The target is an ApaG domain-containing protein from Methylacidiphilum.

Target sequence: MPQFLKKIDDVKVIIEHLEFERTKDPSSYYLYVCFYYISIVNLSPQTIVLKGRKWIVTNDLGEKMVIEGMGIVGAYPKLRLGEKFRYSSHHIFSRPSVAEGAYFGIDSEGFPIVVPIPKFSLLIPQQID

Starting binder sequence: ERFLVDDALRYALAFGSPDAMVIIDKNGIIRIYFKNDLRRRRRLSDDDQALWRMFDDWFDDVFINRR

Predicted complex (target, then binder):
Amino acid sequence: MPQFLKKIDDVKVIIEHLEFERTKDPSSYYLYVCFYYISIVNLSPQTIVLKGRKWIVTNDLGEKMVIEGMGIVGAYPKLRLGEKFRYSSHHIFSRPSVAEGAYFGIDSEGFPIVVPIPKFSLLIPQQID
Amino acid sequence: ERFLVDDALRYALAFGSPDAMVIIDKNGIIRIYFKNDLRRRRRLSDDDQALWRMFDDWFDDVFINRR
Repeated sequence: MPQFLKKIDDVKVIIEHLEFERTKDPSSYYLYVCFYYISIVNLSPQTIVLKGRKWIVTNDLGEKMVIEGMGIVGAYPKLRLGEKFRYSSHHIFSRPSVAEGAYFGIDSEGFPIVVPIPKFSLLIPQQID
Repeated sequence: ERFLVDDALRYALAFGSPDAMVIIDKNGIIRIYFKNDLRRRRRLSDDDQALWRMFDDWFDDVFINRR
């Protein structure tokens, strides 16, 4: 039986804030950090459970890095209509990049769903103002 | 190539997780996994493992392989 992931458009992913720093780790020459702050809002009539995420970071040379994991910062949010989940985390990068990805979960009927994450740029912080 | 591998190793170390695992696949894509998540994934029911494989396939089709 073919199984299909349902792209659900009534779940909004909002990039609330991005903050960029040069890492202070002595072993991390030319390594930068993006702290990101995300809200996931369920505007669908179905209750959903988010089970994991994947990110893909593509740098300005076209090189790709995929990060995946179970849950979202250790949580498995169950979101009814109108409920939201807020979290922050980070990406580490060495070149100008674009981050994007998706959350994975199930709807109230147990069907698999995906929730796309909007693209955002990973910017090299200015050293001189 | 060498710069990409070095960056991936730095990425894993800077994340500060002894659980992180870095693999470079046959297409040159750096994949970051967490060992605890891989162990938990193997313990999932057959149905849940199949759902995760559907997500894996969908993600690669959309973001990597392009239709």

All structures and binding effects here are computed rather than measured, and only experiments could confirm them.

## Variant 1: I32W, M54F, F63E

Computed against the starting design, I32W with M54F and F63E is strongly negative for binding. Originally, the binder's I32 rests on target M65 and I67 while its backbone pairs with V66 and E68. Binder M54 covers target Q3, F4, L5 and P112, and binder F63 lies against target I56, E100 and G101. Extra bulk or the new charge could disrupt these fits, but the model cannot place the variant reliably, so the cause is unclear. The start remains the working design.

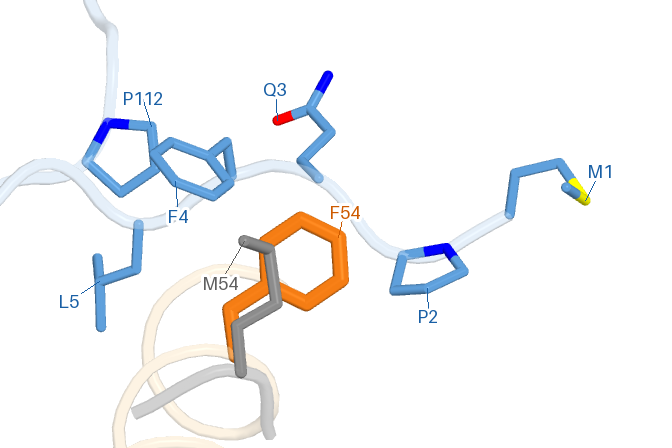
M54F near target Q3, F4, L5 and P112, with the old side chain gray, the new one orange and target residues blue. Throughout, dashed lines are the polar contacts of just the one model drawn; the description keeps to bonds found in a majority of the models.

## Variant 2: M54V, D56S, F63M

This variant, combining M54V, D56S and F63M, may well bind much less tightly than the working design. Binder V54 reaches only target L5, S56 trades a salt bridge to target K54 for a hydrogen bond, and M63 loses target I56. Weaker charge pairing and the missing aromatic ring are both plausible costs. The mutations are dropped.

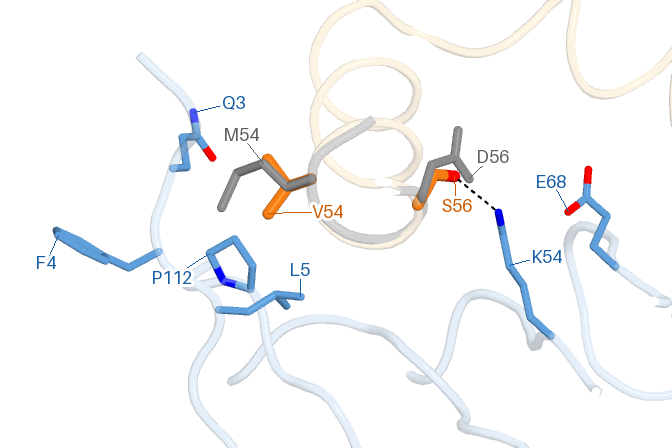
M54V and D56S with target L5, K54, E68 and P112.

## Variant 3: F3P, L51K

Benchmarked against the working design, F3P with L51K ranks higher for predicted binding. The binder's F3 had no lasting contact, whereas proline, which suits the start of a helix, settles against target L61 and R95. Binder K51 keeps leucine's contact with target P112 and adds a hydrogen bond to the G110 backbone. Either could explain the gain, and both join the working design.

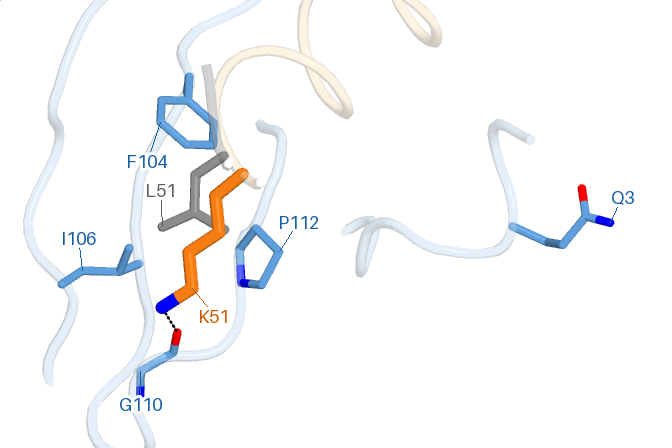
L51K beside target F104, G110 and P112.

## Variant 4: R2S, I29T

The computed effect of R2S plus I29T is flat for binding. Serine gives up the binder's salt bridge from R2 to target E63, while threonine, branched like isoleucine, still leans on target K64. That salt bridge seems dispensable, and the working design stays as it is.

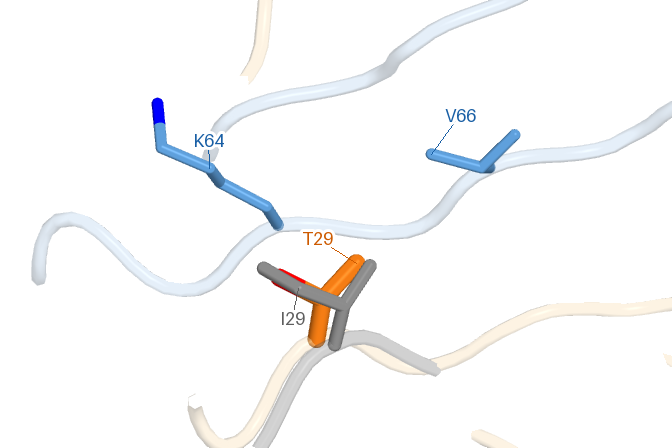
I29T next to target K64 and V66.

## Variant 5: D7N, Y33M, F59Y

With D7N, Y33M and F59Y, the binder is expected to hold less tightly than the working design. Its D7 hydrogen-bonded to the side chain and backbone of target S94, which neutral asparagine only grazes. Binder M33 still touches target E68. Binder Y59 gains hydrogen bonds to the backbone of target W55 and I56 but loses G101. The weakened S94 contact is one possible cause, and nothing is kept.

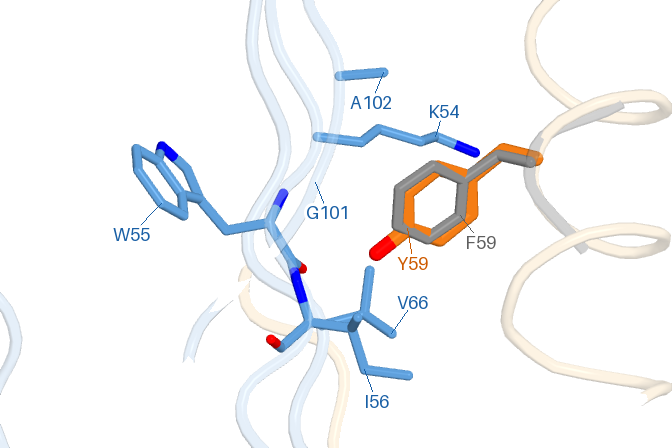
F59Y among target K54, W55, I56, V66 and G101.

## Variant 6: R41H, L44G, F55L

R41H, L44G and F55L together rank far below the working design in predicted binding. Binder H41 loses arginine's salt bridge to target E68 and its contact with M70, while the replaced L44 had only brushed M70. Binder F55 spread across target R53, K54, A102, Y103, F104 and V114, but leucine reaches just L5 and F104. Losing the broad ring and the charge pair probably hurts, and the variant is set aside.

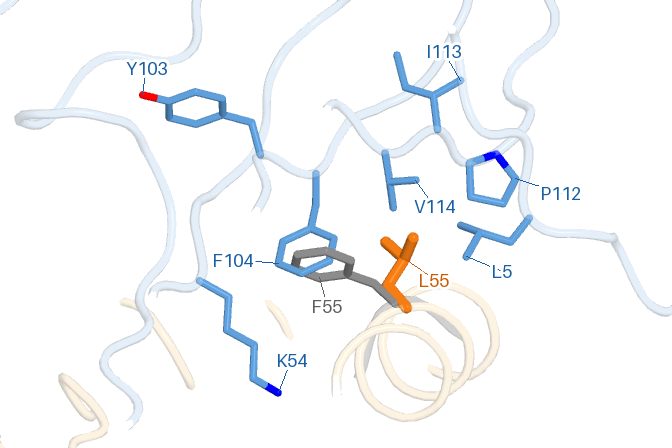
F55L with target L5, K54, Y103, F104 and V114.

## Variant 7: L4A, I29T, I30V

Computed against the working design, L4A with I29T and I30V is positive for binding. Binder A4 gives up leucine's contacts with target K64 and M65 but gains a backbone hydrogen bond with E63. Binder V30 loses its contact with target M65 while keeping the strand pairing to K64 and V66, and T29 stays on K64. Binder A8 now meets target M65, suggesting that smaller side chains let the first helix sit closer. All three mutations carry forward.

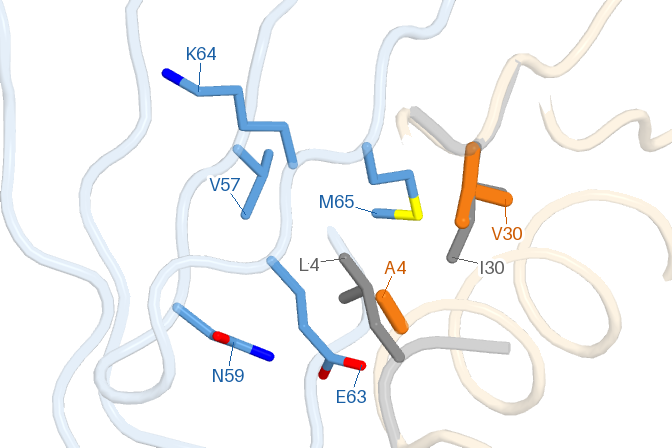
L4A and I30V beside target E63, K64 and M65.

## Variant 8: L13A, K51E, M54A

The L13A, K51E and M54A variant may well bind as tightly as the working design. Binder position 13 makes no lasting contact either way. Binder E51 loses the hydrogen bond to target G110, but keeps P112, picks up F104 and forms a salt bridge with the target's own K51. Binder A54 retains only target L5. Gains and losses may cancel, and the working design is unchanged.

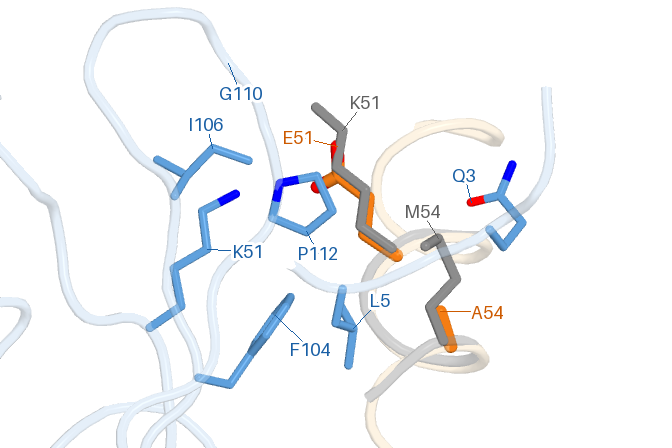
K51E and M54A near target L5, K51, F104 and P112.

## Variant 9: K51E, M54A

Without L13A, the K51E and M54A pair also ranks level with the working design for predicted binding. Binder E51 again sits on target F104 and P112, and A54 on target L5, but the salt bridge is absent. Neither that bridge nor methionine's wider reach appears essential. The pair is not adopted.

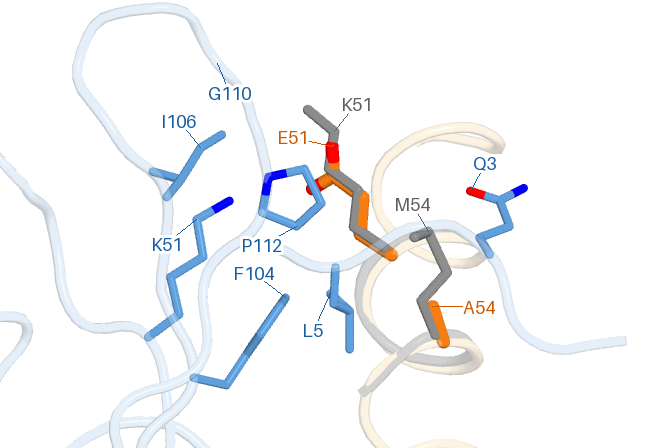
K51E and M54A with target Q3, L5, F104, G110 and P112.

## Variant 10: R10A, A14Q, F15H

For R10A, A14Q and F15H, the computed result is flat for binding. Binder A10 and H15 loosen their predecessors' contacts with target L31 and H90, respectively, while the longer Q14 reaches target I92 more fully than alanine did. This end of the first helix seems to tolerate such trades. None is kept.

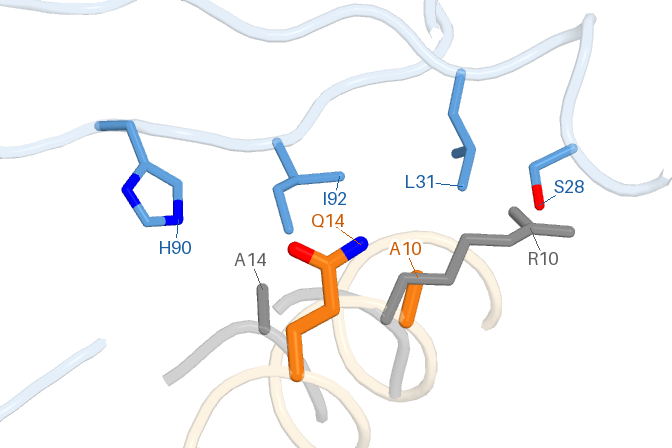
R10A and A14Q near target L31, H90 and I92.

## Variant 11: Y11F, V30I

Y11F with V30I is expected to bind about as tightly as the working design. Without its hydroxyl, binder residue 11 loses hydrogen bonds to target H90 and H91, and the ring shifts from M65, I67 and H91 to I92. Binder I30 regains target M65. Nonpolar contact may make up for the hydrogen bonds, but the working design stands.

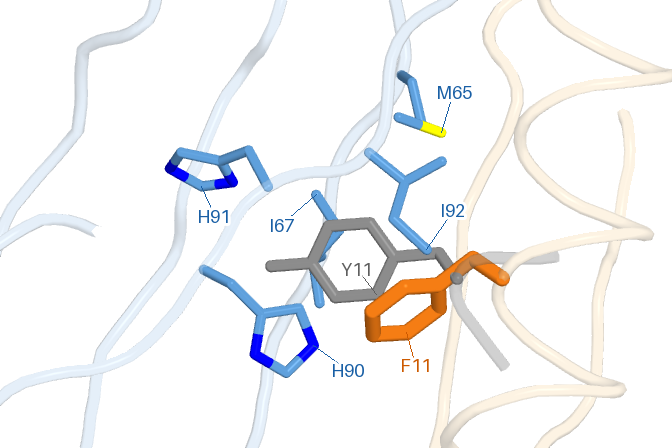
Y11F among target M65, I67, H90, H91 and I92.

## Variant 12: R2H, V30L, K51V

Set beside the working design, R2H with V30L and K51V ranks lower for predicted binding. Binder H2 loses a marginal contact with target E63, and L30 keeps the strand pairing while touching target M65. Binder V51 contacts target F104 and P112 but loses the G110 hydrogen bond. Glutamate lost that bond too without an overall penalty, so these contacts do not clearly explain the decline. The variant is discarded.

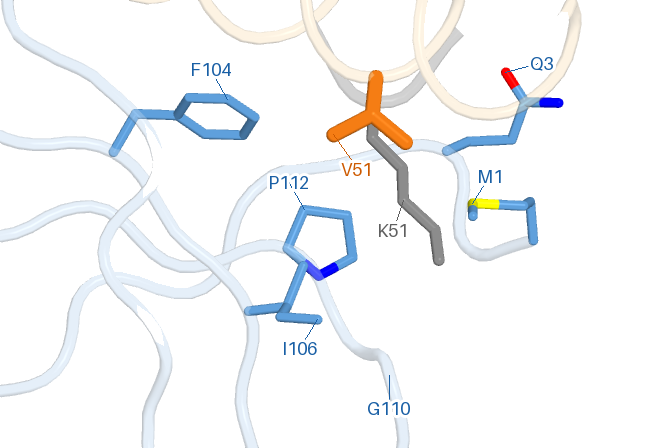
K51V beside target F104, G110 and P112.

## Variant 13: A14P, D37R, M54L

The computed outcome of A14P, D37R and M54L is strongly negative for binding. Binder D37 lay against target G69 and M70 and hydrogen-bonded to the M70 backbone, whereas arginine finds no stable partner. Binder P14 loses a faint contact with target I92 and may distort its helix, and L54 touches only target Q3. Since alanine was tolerated at 54, the other two mutations are likelier causes. None carries forward.

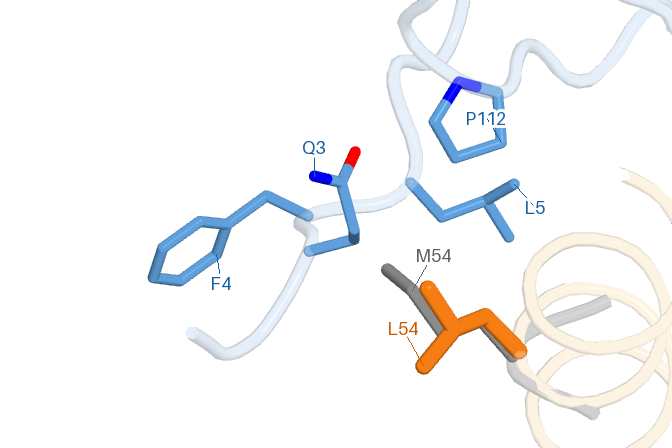
M54L near target Q3, F4, L5 and P112.

## Variant 14: P3I, D7E, Y11E

Carrying P3I, D7E and Y11E, the binder may well hold less tightly than the working design. Its I3 loses proline's contacts with target L61 and R95. The longer E7 still hydrogen-bonds to target S94, but no longer to its backbone. That bond passes to binder E11, which abandons tyrosine's place on target M65, I67 and H91. The first helix appears to fit less well, and the mutations are dropped.

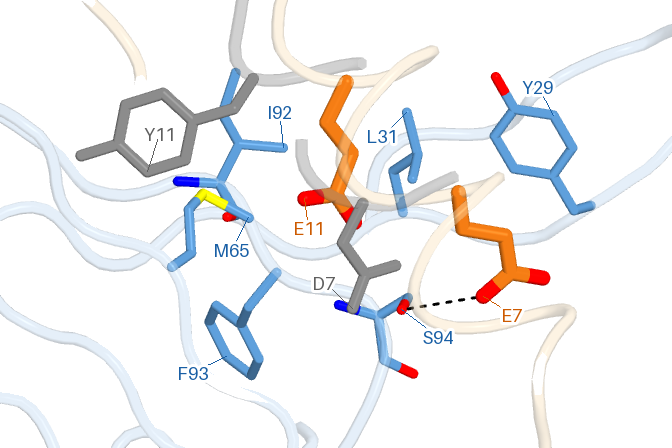
Y11E and D7E near target M65, I92, F93 and S94, with the old binder laid onto the new pose.

## Variant 15: V22I, K51D

V22I with K51D ranks alongside the working design for predicted binding. Binder position 22 has no lasting target contact before or after. Binder D51 loses the bond to target G110 and sits on F104 and P112, much as glutamate did, so a positive charge seems unnecessary here. The working design is retained.

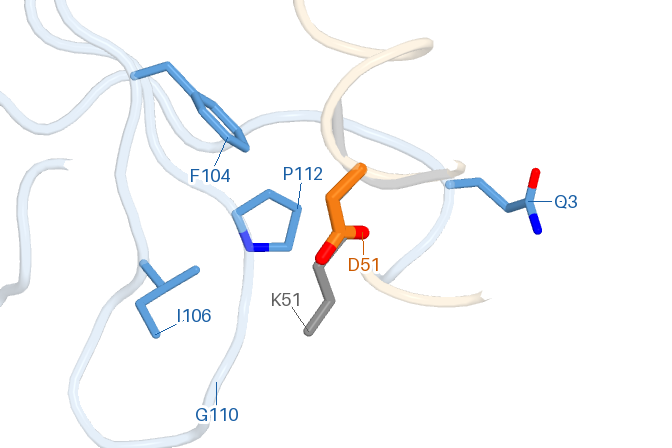
K51D with target F104, G110 and P112.

## Variant 16: S17P, I23V, M54A

Computed against the working design, S17P with I23V and M54A is positive for binding. Binder positions 17 and 23 make no lasting target contact, and A54 keeps only target L5. Elsewhere, binder F15 gains target T23 and a backbone hydrogen bond with H90, while Y11 shifts onto target I92. Proline may stiffen the loop after the first helix, though no variant tests it alone. All three mutations enter the working design.

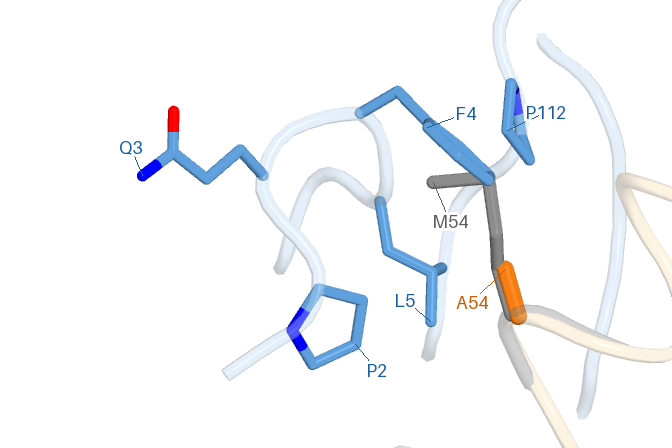
M54A near target P2, Q3, F4, L5 and P112.

## Variant 17: V30F, D37R, W52F

The V30F, D37R and W52F variant is expected to bind far less tightly than the working design. Binder F30 preserves valine's contacts, but F52, smaller than tryptophan, loses target G52. Binder R37 forms a salt bridge with target E68, yet sits near the like charge of target K54 and loses the M70 backbone bond. That bond was also missing with the previous D37R, which suggests it matters. Nothing is kept.

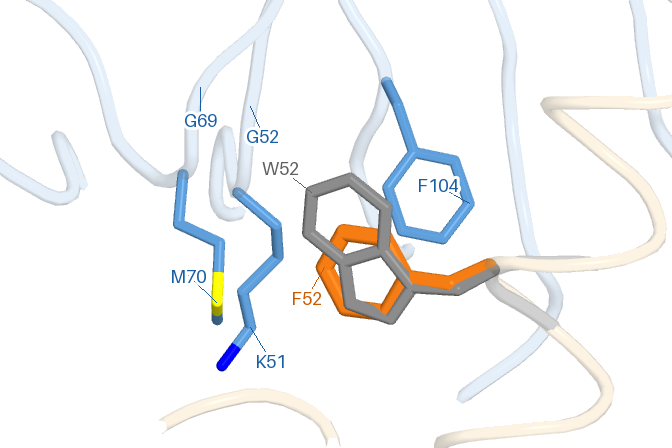
W52F among target K51, G52, M70 and F104.

## Variant 18: A4H, D7L, D37L

Against the working design, A4H with D7L and D37L ranks much lower for predicted binding. Binder H4 still touches target E63 but loses the backbone hydrogen bond. Binder L7 rests on target I92 and F93, and L37 on target E68, G69 and M70, but neither side chain can make aspartate's hydrogen bonds. Nonpolar contact seems a poor substitute, and the variant is dropped.

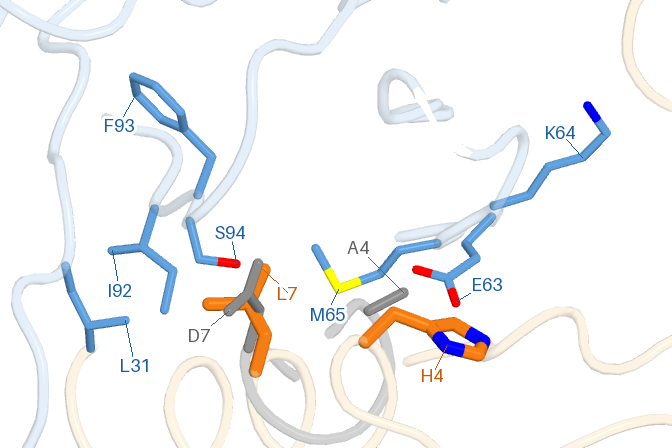
D7L and A4H with target E63, I92, F93 and S94.

## Variant 19: A4E, F34V

The computed effect of A4E with F34V is strongly negative for binding. Binder E4 replaces alanine's hydrogen bond to target E63 with a negative charge close to that same acidic residue. Binder V34 loses the ring's contact with target I67 and only skims E68. Repulsion and poorer packing may both contribute, so neither mutation is kept.

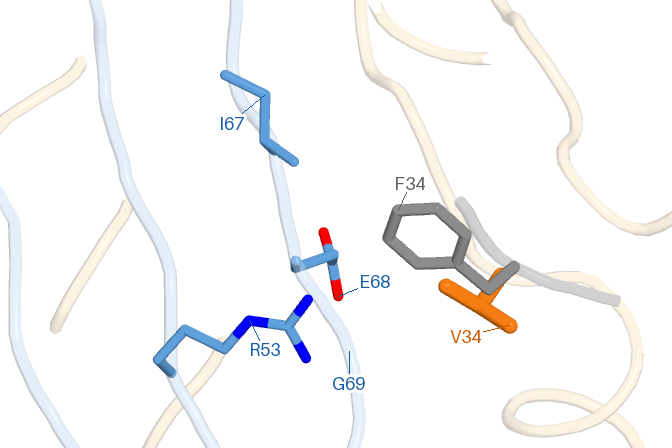
F34V beside target I67, E68 and G69.

## What this target wants

The best design is variant 16, predicted to bind far better than the start, with a confidently modelled interface. It carries F3P, L4A, S17P, I23V, I29T, I30V, L51K and M54A.

Final binder sequence: ERPAVDDALRYALAFGPPDAMVVIDKNGTVRIYFKNDLRRRRRLSDDDQAKWRAFDDWFDDVFINRR

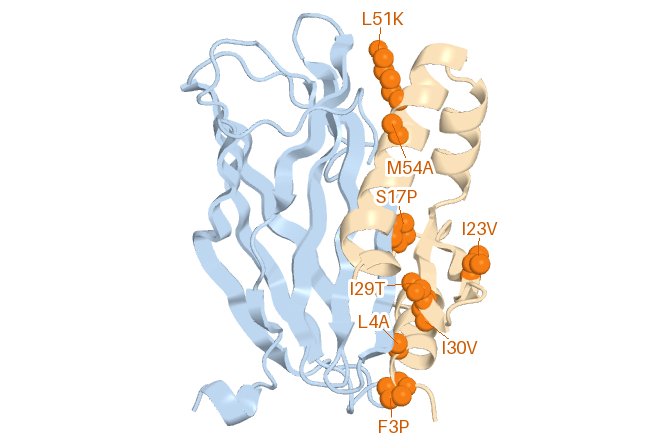
The final complex, with the target pale blue, the binder pale orange and side chains that differ from the start as orange spheres.

Because mutations came in groups, lessons about single positions are inferences. The predictions favor a binder strand whose V30 and I32 pair with the target backbone at K64, V66 and E68, with an aromatic F34 over target I67. Alongside it, they favor large aromatics on the binder's third helix: W52 by target G52 and M70, F55 and W58 over A102 and V114, and F59 and F63 against I56 and G101.

The favored polar anchors are the binder's short aspartates, D7 bonding to target S94 and D37 to the M70 backbone, plus salt bridges from binder R41 to target E68 and binder D56 to target K54. On the binder's first helix, the models prefer proline at 3, a small residue at 4 and a ring at 11, followed by proline in the loop at 17. Binder position 51 accepts either charge, and alanine suffices at 54.

The predictions argue against replacing the anchoring aspartates, shrinking the aromatics at binder positions 34, 52, 55 or 63, putting proline inside the first helix, or placing an acid next to target E63.